Side-chain substitutions in an antibody Fv modelled against chicken otoraplin

The surface of chicken otoraplin covered by this antibody Fv combined strands bearing leucine, tyrosine and histidine side chains with neighbouring loops, one near the start of the chain and another rich in glutamate and aspartate. All structures were predicted, and every verdict on binding was computed from their interfaces rather than measured.

The target sequence was: IFMDKLASKKLCADDDCVYTISLVRAEEDYNAPDCRFINIKKGQLIYVYSKLVKEKESGEFWAGSVYGEEYEDHMGTVGYFPRSLVSEQHVYQEANKTIPTTDIDFFCE

The starting Fv was: VH: QVQLVQSGAEVKKPGASVKVSCKASGYDFLLGFSHWVRQAPGQGLEWMGRIFVFLGEAKYAPRLQDRVTMTRDTSTSTVYMELSSLRSEDTAVYYCARPLPSRGGTMLVWGQGTTVTVSS VL: DVVMTQSPLSLPVTLGQPASISCKSSQSVVHSDGDTYLNWFQQRPGQSPRRLIYKASSRASGVPDRFSGSGSGTDFTLKISRVEAEDVGVYYCMQSLKKPYTFGQGTRLEIK

Backbone model:
Amino acid sequence: IFMDKLASKKLCADDDCVYTISLVRAEEDYNAPDCRFINIKKGQLIYVYSKLVKEKESGEFWAGSVYGEEYEDHMGTVGYFPRSLVSEQHVYQEANKTIPTTDIDFFCE
Amino acid sequence: QVQLVQSGAEVKKPGASVKVSCKASGYDFLLGFSHWVRQAPGQGLEWMGRIFVFLGEAKYAPRLQDRVTMTRDTSTSTVYMELSSLRSEDTAVYYCARPLPSRGGTMLVWGQGTTVTVSS
Amino acid sequence: DVVMTQSPLSLPVTLGQPASISCKSSQSVVHSDGDTYLNWFQQRPGQSPRRLIYKASSRASGVPDRFSGSGSGTDFTLKISRVEAEDVGVYYCMQSLKKPYTFGQGTRLEIK
Repeated sequence: IFMDKLASKKLCADDDCVYTISLVRAEEDYNAPDCRFINIKKGQLIYVYSKLVKEKESGEFWAGSVYGEEYEDHMGTVGYFPRSLVSEQHVYQEANKTIPTTDIDFFCE
Repeated sequence: QVQLVQSGAEVKKPGASVKVSCKASGYDFLLGFSHWVRQAPGQGLEWMGRIFVFLGEAKYAPRLQDRVTMTRDTSTSTVYMELSSLRSEDTAVYYCARPLPSRGGTMLVWGQGTTVTVSS
Repeated sequence: DVVMTQSPLSLPVTLGQPASISCKSSQSVVHSDGDTYLNWFQQRPGQSPRRLIYKASSRASGVPDRFSGSGSGTDFTLKISRVEAEDVGVYYCMQSLKKPYTFGQGTRLEIK
């Protein structure tokens, strides 16, 4: 289903938003309120692929996947989570590309 | 562009140790895990373990855990695998391999292999 | 350990014809997240292994579309729709769900 957009623009490391920007650690649990978001647990590591540009009415959300032992060879589910609940451990590539979001960025099941 | 270059061939006697290096280039060294896989002559592949390069934390195959140590040196972008108390059965080609996470899929890059011969 | 069993172990094929390799795991390699942690590797003569397929059916970057993977649970198949001379080598399945990660015995593909 197509969900409401969380932002009109995003920052990525590449034009397709597939390269990893950073590795972050979850400082708190987060329960996804709908299918656009992912569940995270305190202490988990998360690879970040895009950063939504903060709009004044909403919090700042990043897109990523939980990285764990079972995901060493592939990504887990990608979704949004609040930036405020994570701390950046290492930046692999700066997100210098500003890209408009589309309906697909908020399409989920 | 992404390359893993391993150290050269080694000949060892039983009871010795060997330390194989794997130098990464063409990407941020701290991204992901480095795996070690070996292949005895005429045989299939055996996973030995892996190190999470960012933290330097390793996990080993249970059959080898008492004899294998994996480390990394961030200043030289190099991971190491050291196997101690060598036996003739440890004669093999040793490969490093790195799964590099990205949103579009995971690329697995392999080193060229290092031949280790253990002979009495 | 999860045992991976391949068949056949030797596979002679005529150029341009299809090839099929089977891999069976001793226990399910499906994670609770819904993904299947089954990989296929190709090792050409004198070369390092190369990953062809991950998640049972996803092609790795740069792998020709004549390679496809299928299967679920414990039974998996690698197919080559039209075998080319460059496909000669040994093919391995590998599970990456449970440590230690384990490979099948390998299938040697040759042109007859």

Numbering ran sequentially along each chain, not by an antibody scheme. Binder residues are marked VH or VL, and unmarked residues belong to otoraplin. Each mutant was made from, and compared with, the best design up to that point, called the parent.

The first mutant combined VL D35N and Y37L in CDR-L1. VL Asp35 had only grazed His74, whereas VL Tyr37 had hydrogen-bonded to His74 and the backbone of Glu70. The mutant was predicted to bind more weakly. Both new side chains lay against His74, but the tyrosine's hydrogen bonds were gone. That loss may have mattered, although the pair did not separate the substitutions.

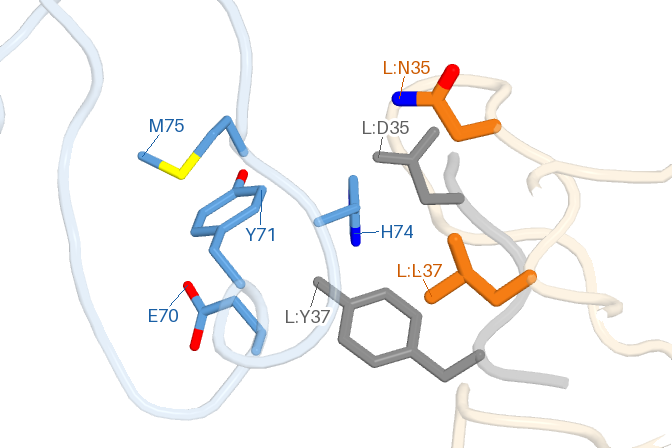
VL Y37L and D35N near Glu70 and His74, with old side chains in gray, new ones in orange and target residues in blue. These views use one predicted model apiece and draw its polar contacts as dashes; a bond that most other predictions lack is treated as absent in the text.

VH F54Y added a hydroxyl to a CDR-H2 ring that rested on the strand residues Leu23 and His90. Computed binding was essentially unchanged, and the parent was kept. The tyrosine retained both partners and reached Gln89, suggesting that the site had room for the hydroxyl but little use for it.

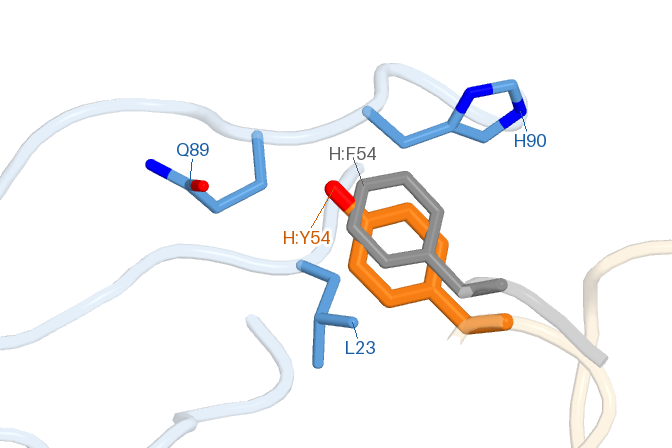
VH F54Y beside Leu23, Gln89 and His90.

In CDR-H3, VH T106N replaced a threonine lying against Asp73. The calculation disfavored it. The asparagine hydrogen-bonded to the Asp73 backbone and touched His74 and Met75, apparent gains that left the decline unexplained.

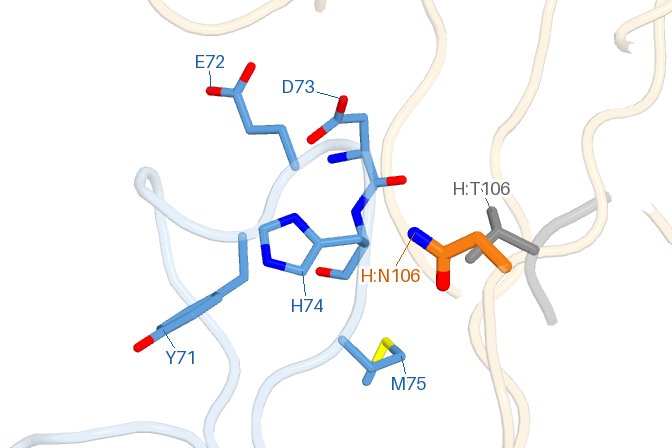
VH T106N and the target loop from Tyr71 to Met75.

VH L30Q put a polar amide in place of a CDR-H1 leucine that leaned on His90. Computed binding went down. The glutamine still met His90 and its backbone bonded to Tyr92, but contacts shifted elsewhere: VH Phe52 left Leu45, and VH Arg103 lost Tyr49 and its backbone bond with Val18. These losses may have outweighed new bonds between CDR-H3 and Asp73.

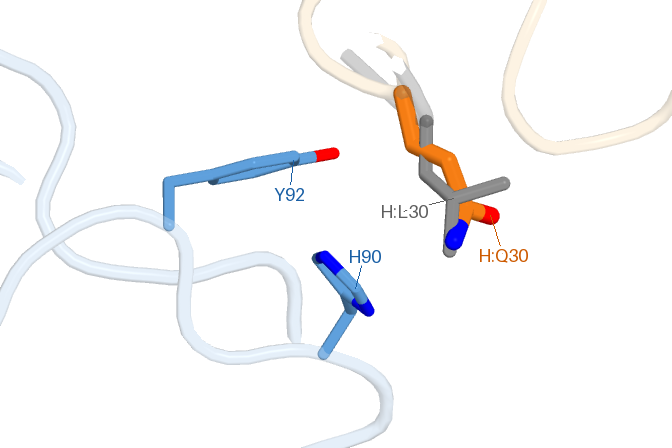
VH L30Q beside His90 and Tyr92.

VH S102R lengthened a CDR-H3 serine that scarcely reached Val18, Thr20 and Met75. This mutant was predicted to bind more tightly and became the parent. The arginine lay along Val18 and Tyr19, and VH Pro101 gained contact with Met75. The longer side chain probably covered loop surface that serine had left exposed.

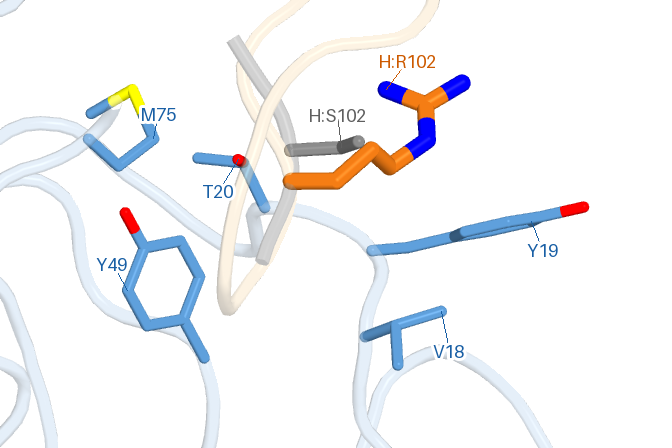
VH S102R near Val18, Tyr19, Thr20 and Met75.

VH L31D introduced a charge in CDR-H1, where leucine had sat against Thr20 and Tyr92. It was predicted to destabilize the complex severely. The aspartate bonded to Tyr47 and kept Tyr92 but left Thr20, while VH Arg50 lost its salt bridge to Glu72 and VH Phe54 parted from His90. In this parent, the new hydrogen bonding probably failed to repay the cost of stripping water from a carboxylate and disturbing other contacts.

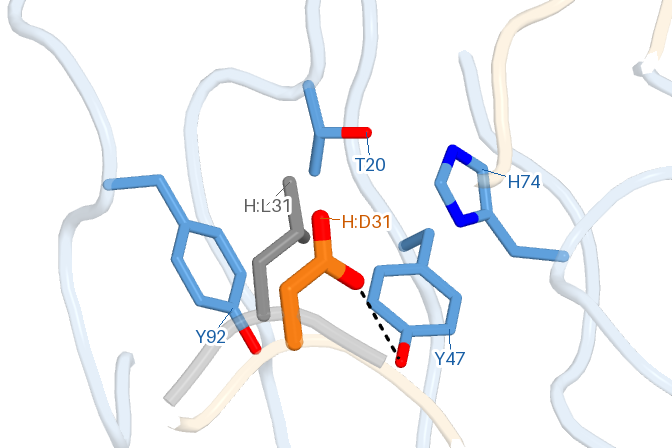
VH L31D among Thr20, Tyr47 and Tyr92.

VL Y37N shortened the tyrosine that now touched Glu70 and His74 and bonded to the Glu70 backbone. The calculation showed no clear preference, so the parent stood. Asparagine preserved the backbone bond without the ring's packing. Set beside the earlier leucine, this hinted that polarity mattered more here than bulk.

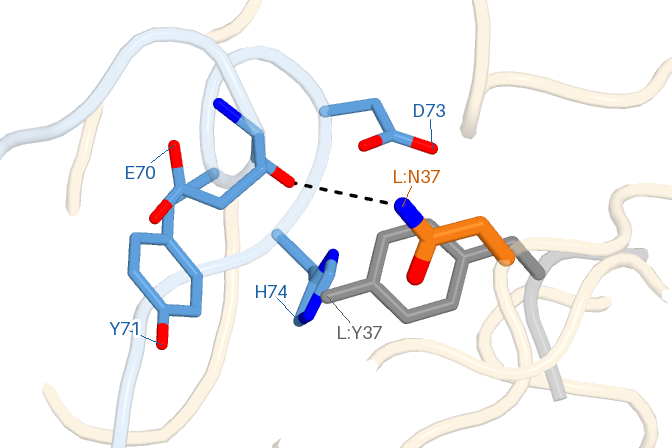
VL Y37N near Glu70, Tyr71 and His74.

Also in CDR-L1, VL H31V exchanged a histidine that contacted Glu70. Weaker binding was predicted. The valine met Tyr71 instead, VL Tyr37 lost its bond to Glu70, and VL Lys99 lost its salt bridge to Glu69, which now lay near the like charge of VH Glu57. A small nonpolar group perhaps suited this acidic loop less well than histidine.

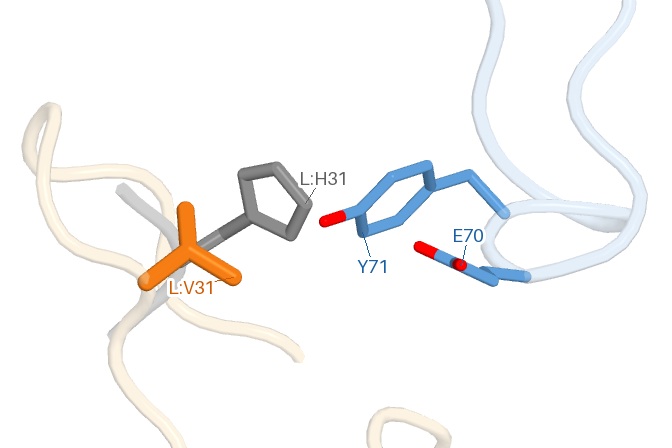
VL H31V beside Glu70 and Tyr71.

VH F54W enlarged the ring that, in this parent, covered Leu23, Gln89 and His90. The substitution was disfavored by the calculation. Tryptophan touched the same residues, so the local contacts offered no explanation, though its bulk may have shifted how the Fv sat on the strands.

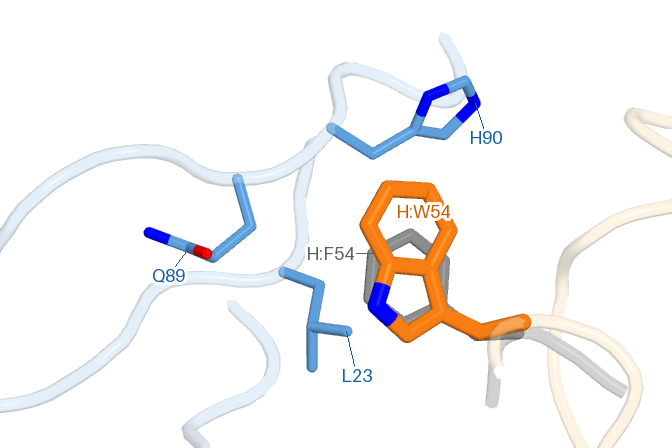
VH F54W beside Leu23, Gln89 and His90.

VH F52E replaced a CDR-H2 phenylalanine set against Leu45 and Tyr67. Predicted binding stayed about level, and the substitution was not retained. The glutamate gave up that packing but hydrogen-bonded to Tyr67, while VL His31 bonded to Glu70 and VL Lys55 to the Met75 backbone. Polar gains apparently balanced nonpolar losses.

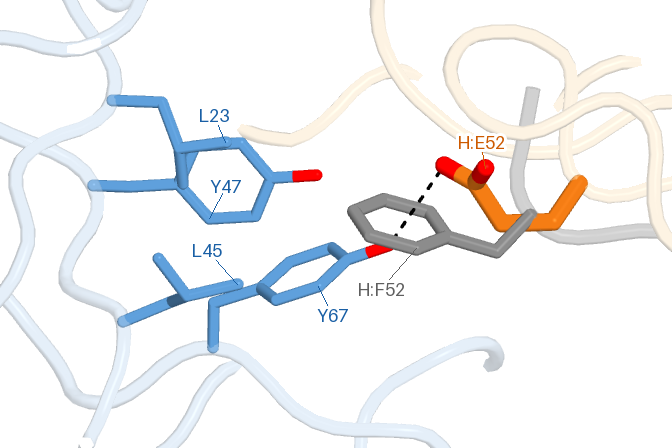
VH F52E near Leu45 and Tyr67.

VH R102L removed the charge from the side chain lying along Val18 and Tyr19. Computed binding hardly moved, and arginine stayed in the parent. Leucine made the same contacts, supporting the inference that the earlier gain came from packing rather than charge.

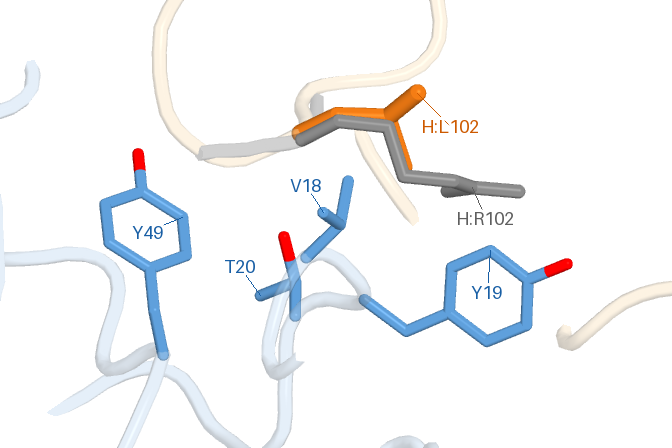
VH R102L near Val18 and Tyr19.

VH R103V shortened the next CDR-H3 residue, which spanned Val18, Tyr49 and Val78 and paired its backbone with that of Val18. The mutant was predicted to bind more weakly. Valine kept the backbone bond and Tyr49 but lost the packing against Val18 and Val78, suggesting that arginine's reach was useful.

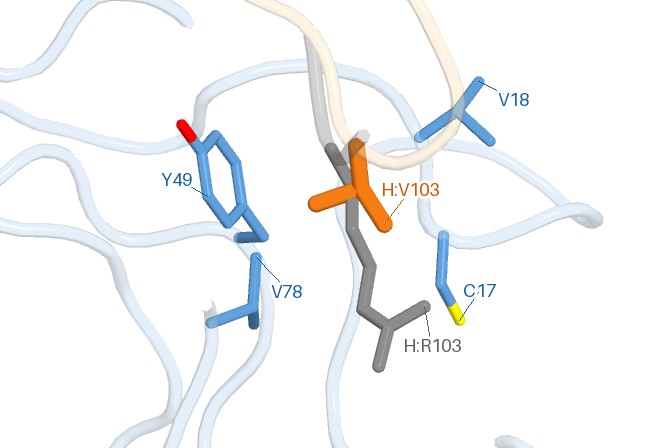
VH R103V among Val18, Tyr49 and Val78.

VL D35N was then made alone, at an aspartate now in contact with His74. It was neutral in the calculation and was not carried forward. The asparagine had no consistent target partner. This pointed to VL Y37L as the likelier liability in the first mutant, although the parents differed. The bonds from VL Tyr37 to Glu70 and VL Lys99 to Glu69 also vanished here, so their loss alone was unlikely to explain earlier declines.

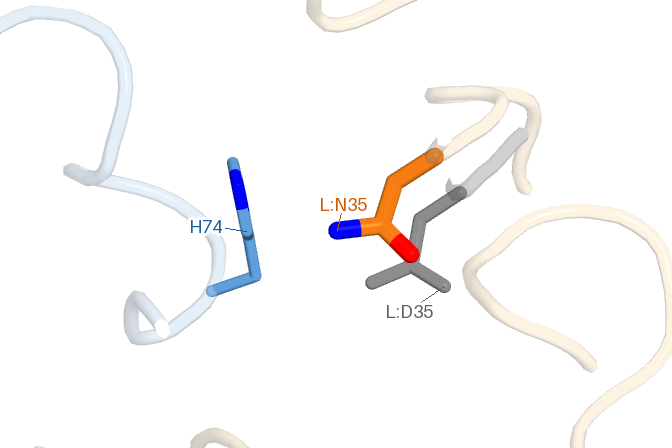
VL D35N beside His74.

VH P99L altered a proline at the base of CDR-H3 that only brushed Glu72 and Asp73. It was predicted to stabilize the complex and joined VH S102R in the parent. Leucine settled against both acidic residues, probably filling space that proline had left open, although a freer backbone could also have helped. Meanwhile, VL His31 left Glu70 and VL Lys99 left Glu69.

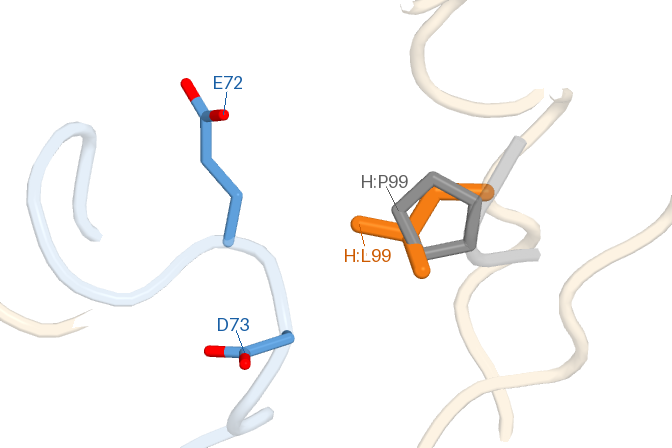
VH P99L beside Glu72 and Asp73.

VH F33V and H35K were introduced together in CDR-H1. The phenylalanine had contacted Tyr67 and Glu72, while the histidine had hardly reached Glu72. Computed binding went up slightly, and both entered the parent. Valine kept only Glu72, lysine formed a salt bridge with Asp73, and VH Arg103 gained bonds to the backbones of Asp16 and Cys17. Better charge pairing was a plausible cause, but neither substitution was tested alone.

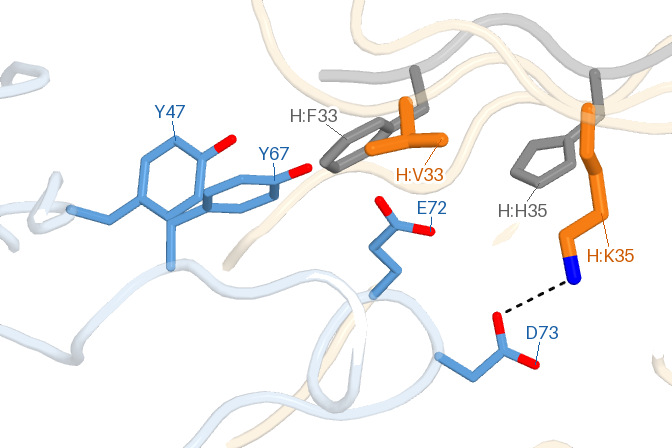
VH F33V and H35K near Tyr67, Glu72 and Asp73.

VH F54L swapped the ring on Leu23, Gln89 and His90 for an aliphatic side chain. The change was predicted to destabilize the complex. Leucine held Leu23 and His90 but not Gln89. With tyrosine tolerated and tryptophan disfavored, the site appeared to prefer a single aromatic ring.

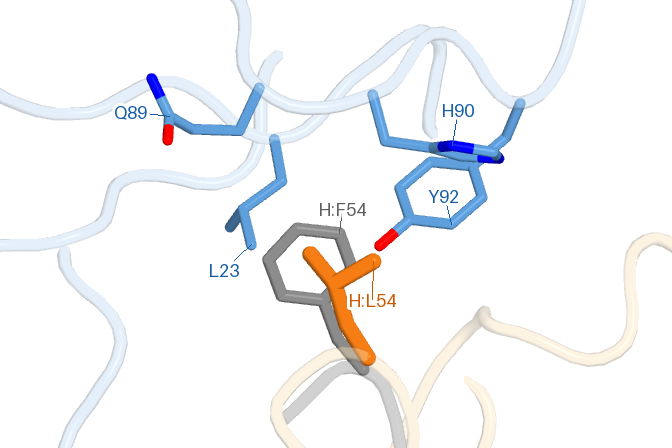
VH F54L near Leu23, Gln89 and His90.

VH L31D was revisited together with VH V33H. The leucine had touched Thr20, Tyr47 and Tyr92, and the valine Glu72. Predicted binding was about the same, leaving the parent in place. Aspartate now bonded to Thr20 and kept Tyr92, while histidine bonded to Tyr67 and touched Glu69. These contacts may have offset the aspartate's cost, but because the parent had also changed, the milder outcome could not be assigned to histidine.

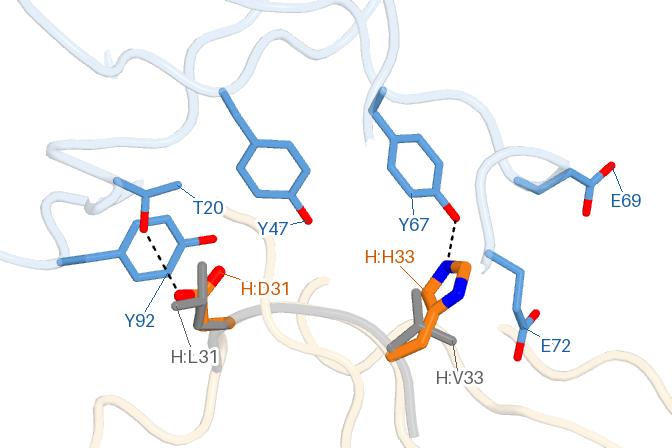
VH L31D and V33H among Thr20, Tyr67, Glu69 and Tyr92.

The best design therefore carried VH F33V, H35K, P99L and S102R, with VL unchanged. It was predicted to bind far more tightly than the starting Fv, and its interface was modelled with confidence.

Its sequence was: VH: QVQLVQSGAEVKKPGASVKVSCKASGYDFLLGVSKWVRQAPGQGLEWMGRIFVFLGEAKYAPRLQDRVTMTRDTSTSTVYMELSSLRSEDTAVYYCARLLPRRGGTMLVWGQGTTVTVSS VL: DVVMTQSPLSLPVTLGQPASISCKSSQSVVHSDGDTYLNWFQQRPGQSPRRLIYKASSRASGVPDRFSGSGSGTDFTLKISRVEAEDVGVYYCMQSLKKPYTFGQGTRLEIK

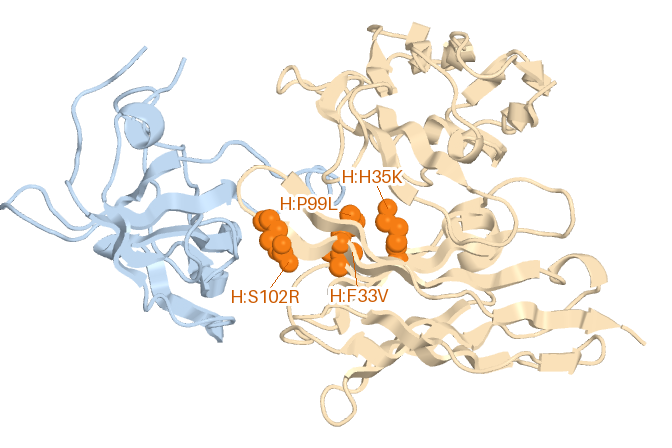
The whole final complex, with otoraplin in pale blue, the Fv in pale orange and side chains that differ from the start as orange spheres.

Over the otoraplin strands, the predictions favored mainly nonpolar side chains: a single aromatic ring at VH 54 against Leu23, Gln89 and His90, and leucines at VH 30 and 31 against His90, Tyr47 and Tyr92. The loop around Val18 favored reach, with arginine or leucine at VH 102 and arginine at VH 103. The acidic loop was best matched by leucine at VH 99 and surrounding positive charges, with VH Lys35, introduced alongside VH Val33, facing Asp73, and VH Arg50, VH Lys59 and VL Lys99 facing Glu69 or Glu72. VL 37 accepted tyrosine or asparagine, and VH 52 phenylalanine or glutamate. The calculations argued against tryptophan or leucine at VH 54, glutamine at VH 30, aspartate introduced alone at VH 31, valine at VH 103 or VL 31, asparagine at VH 106 and, less certainly, leucine at VL 37.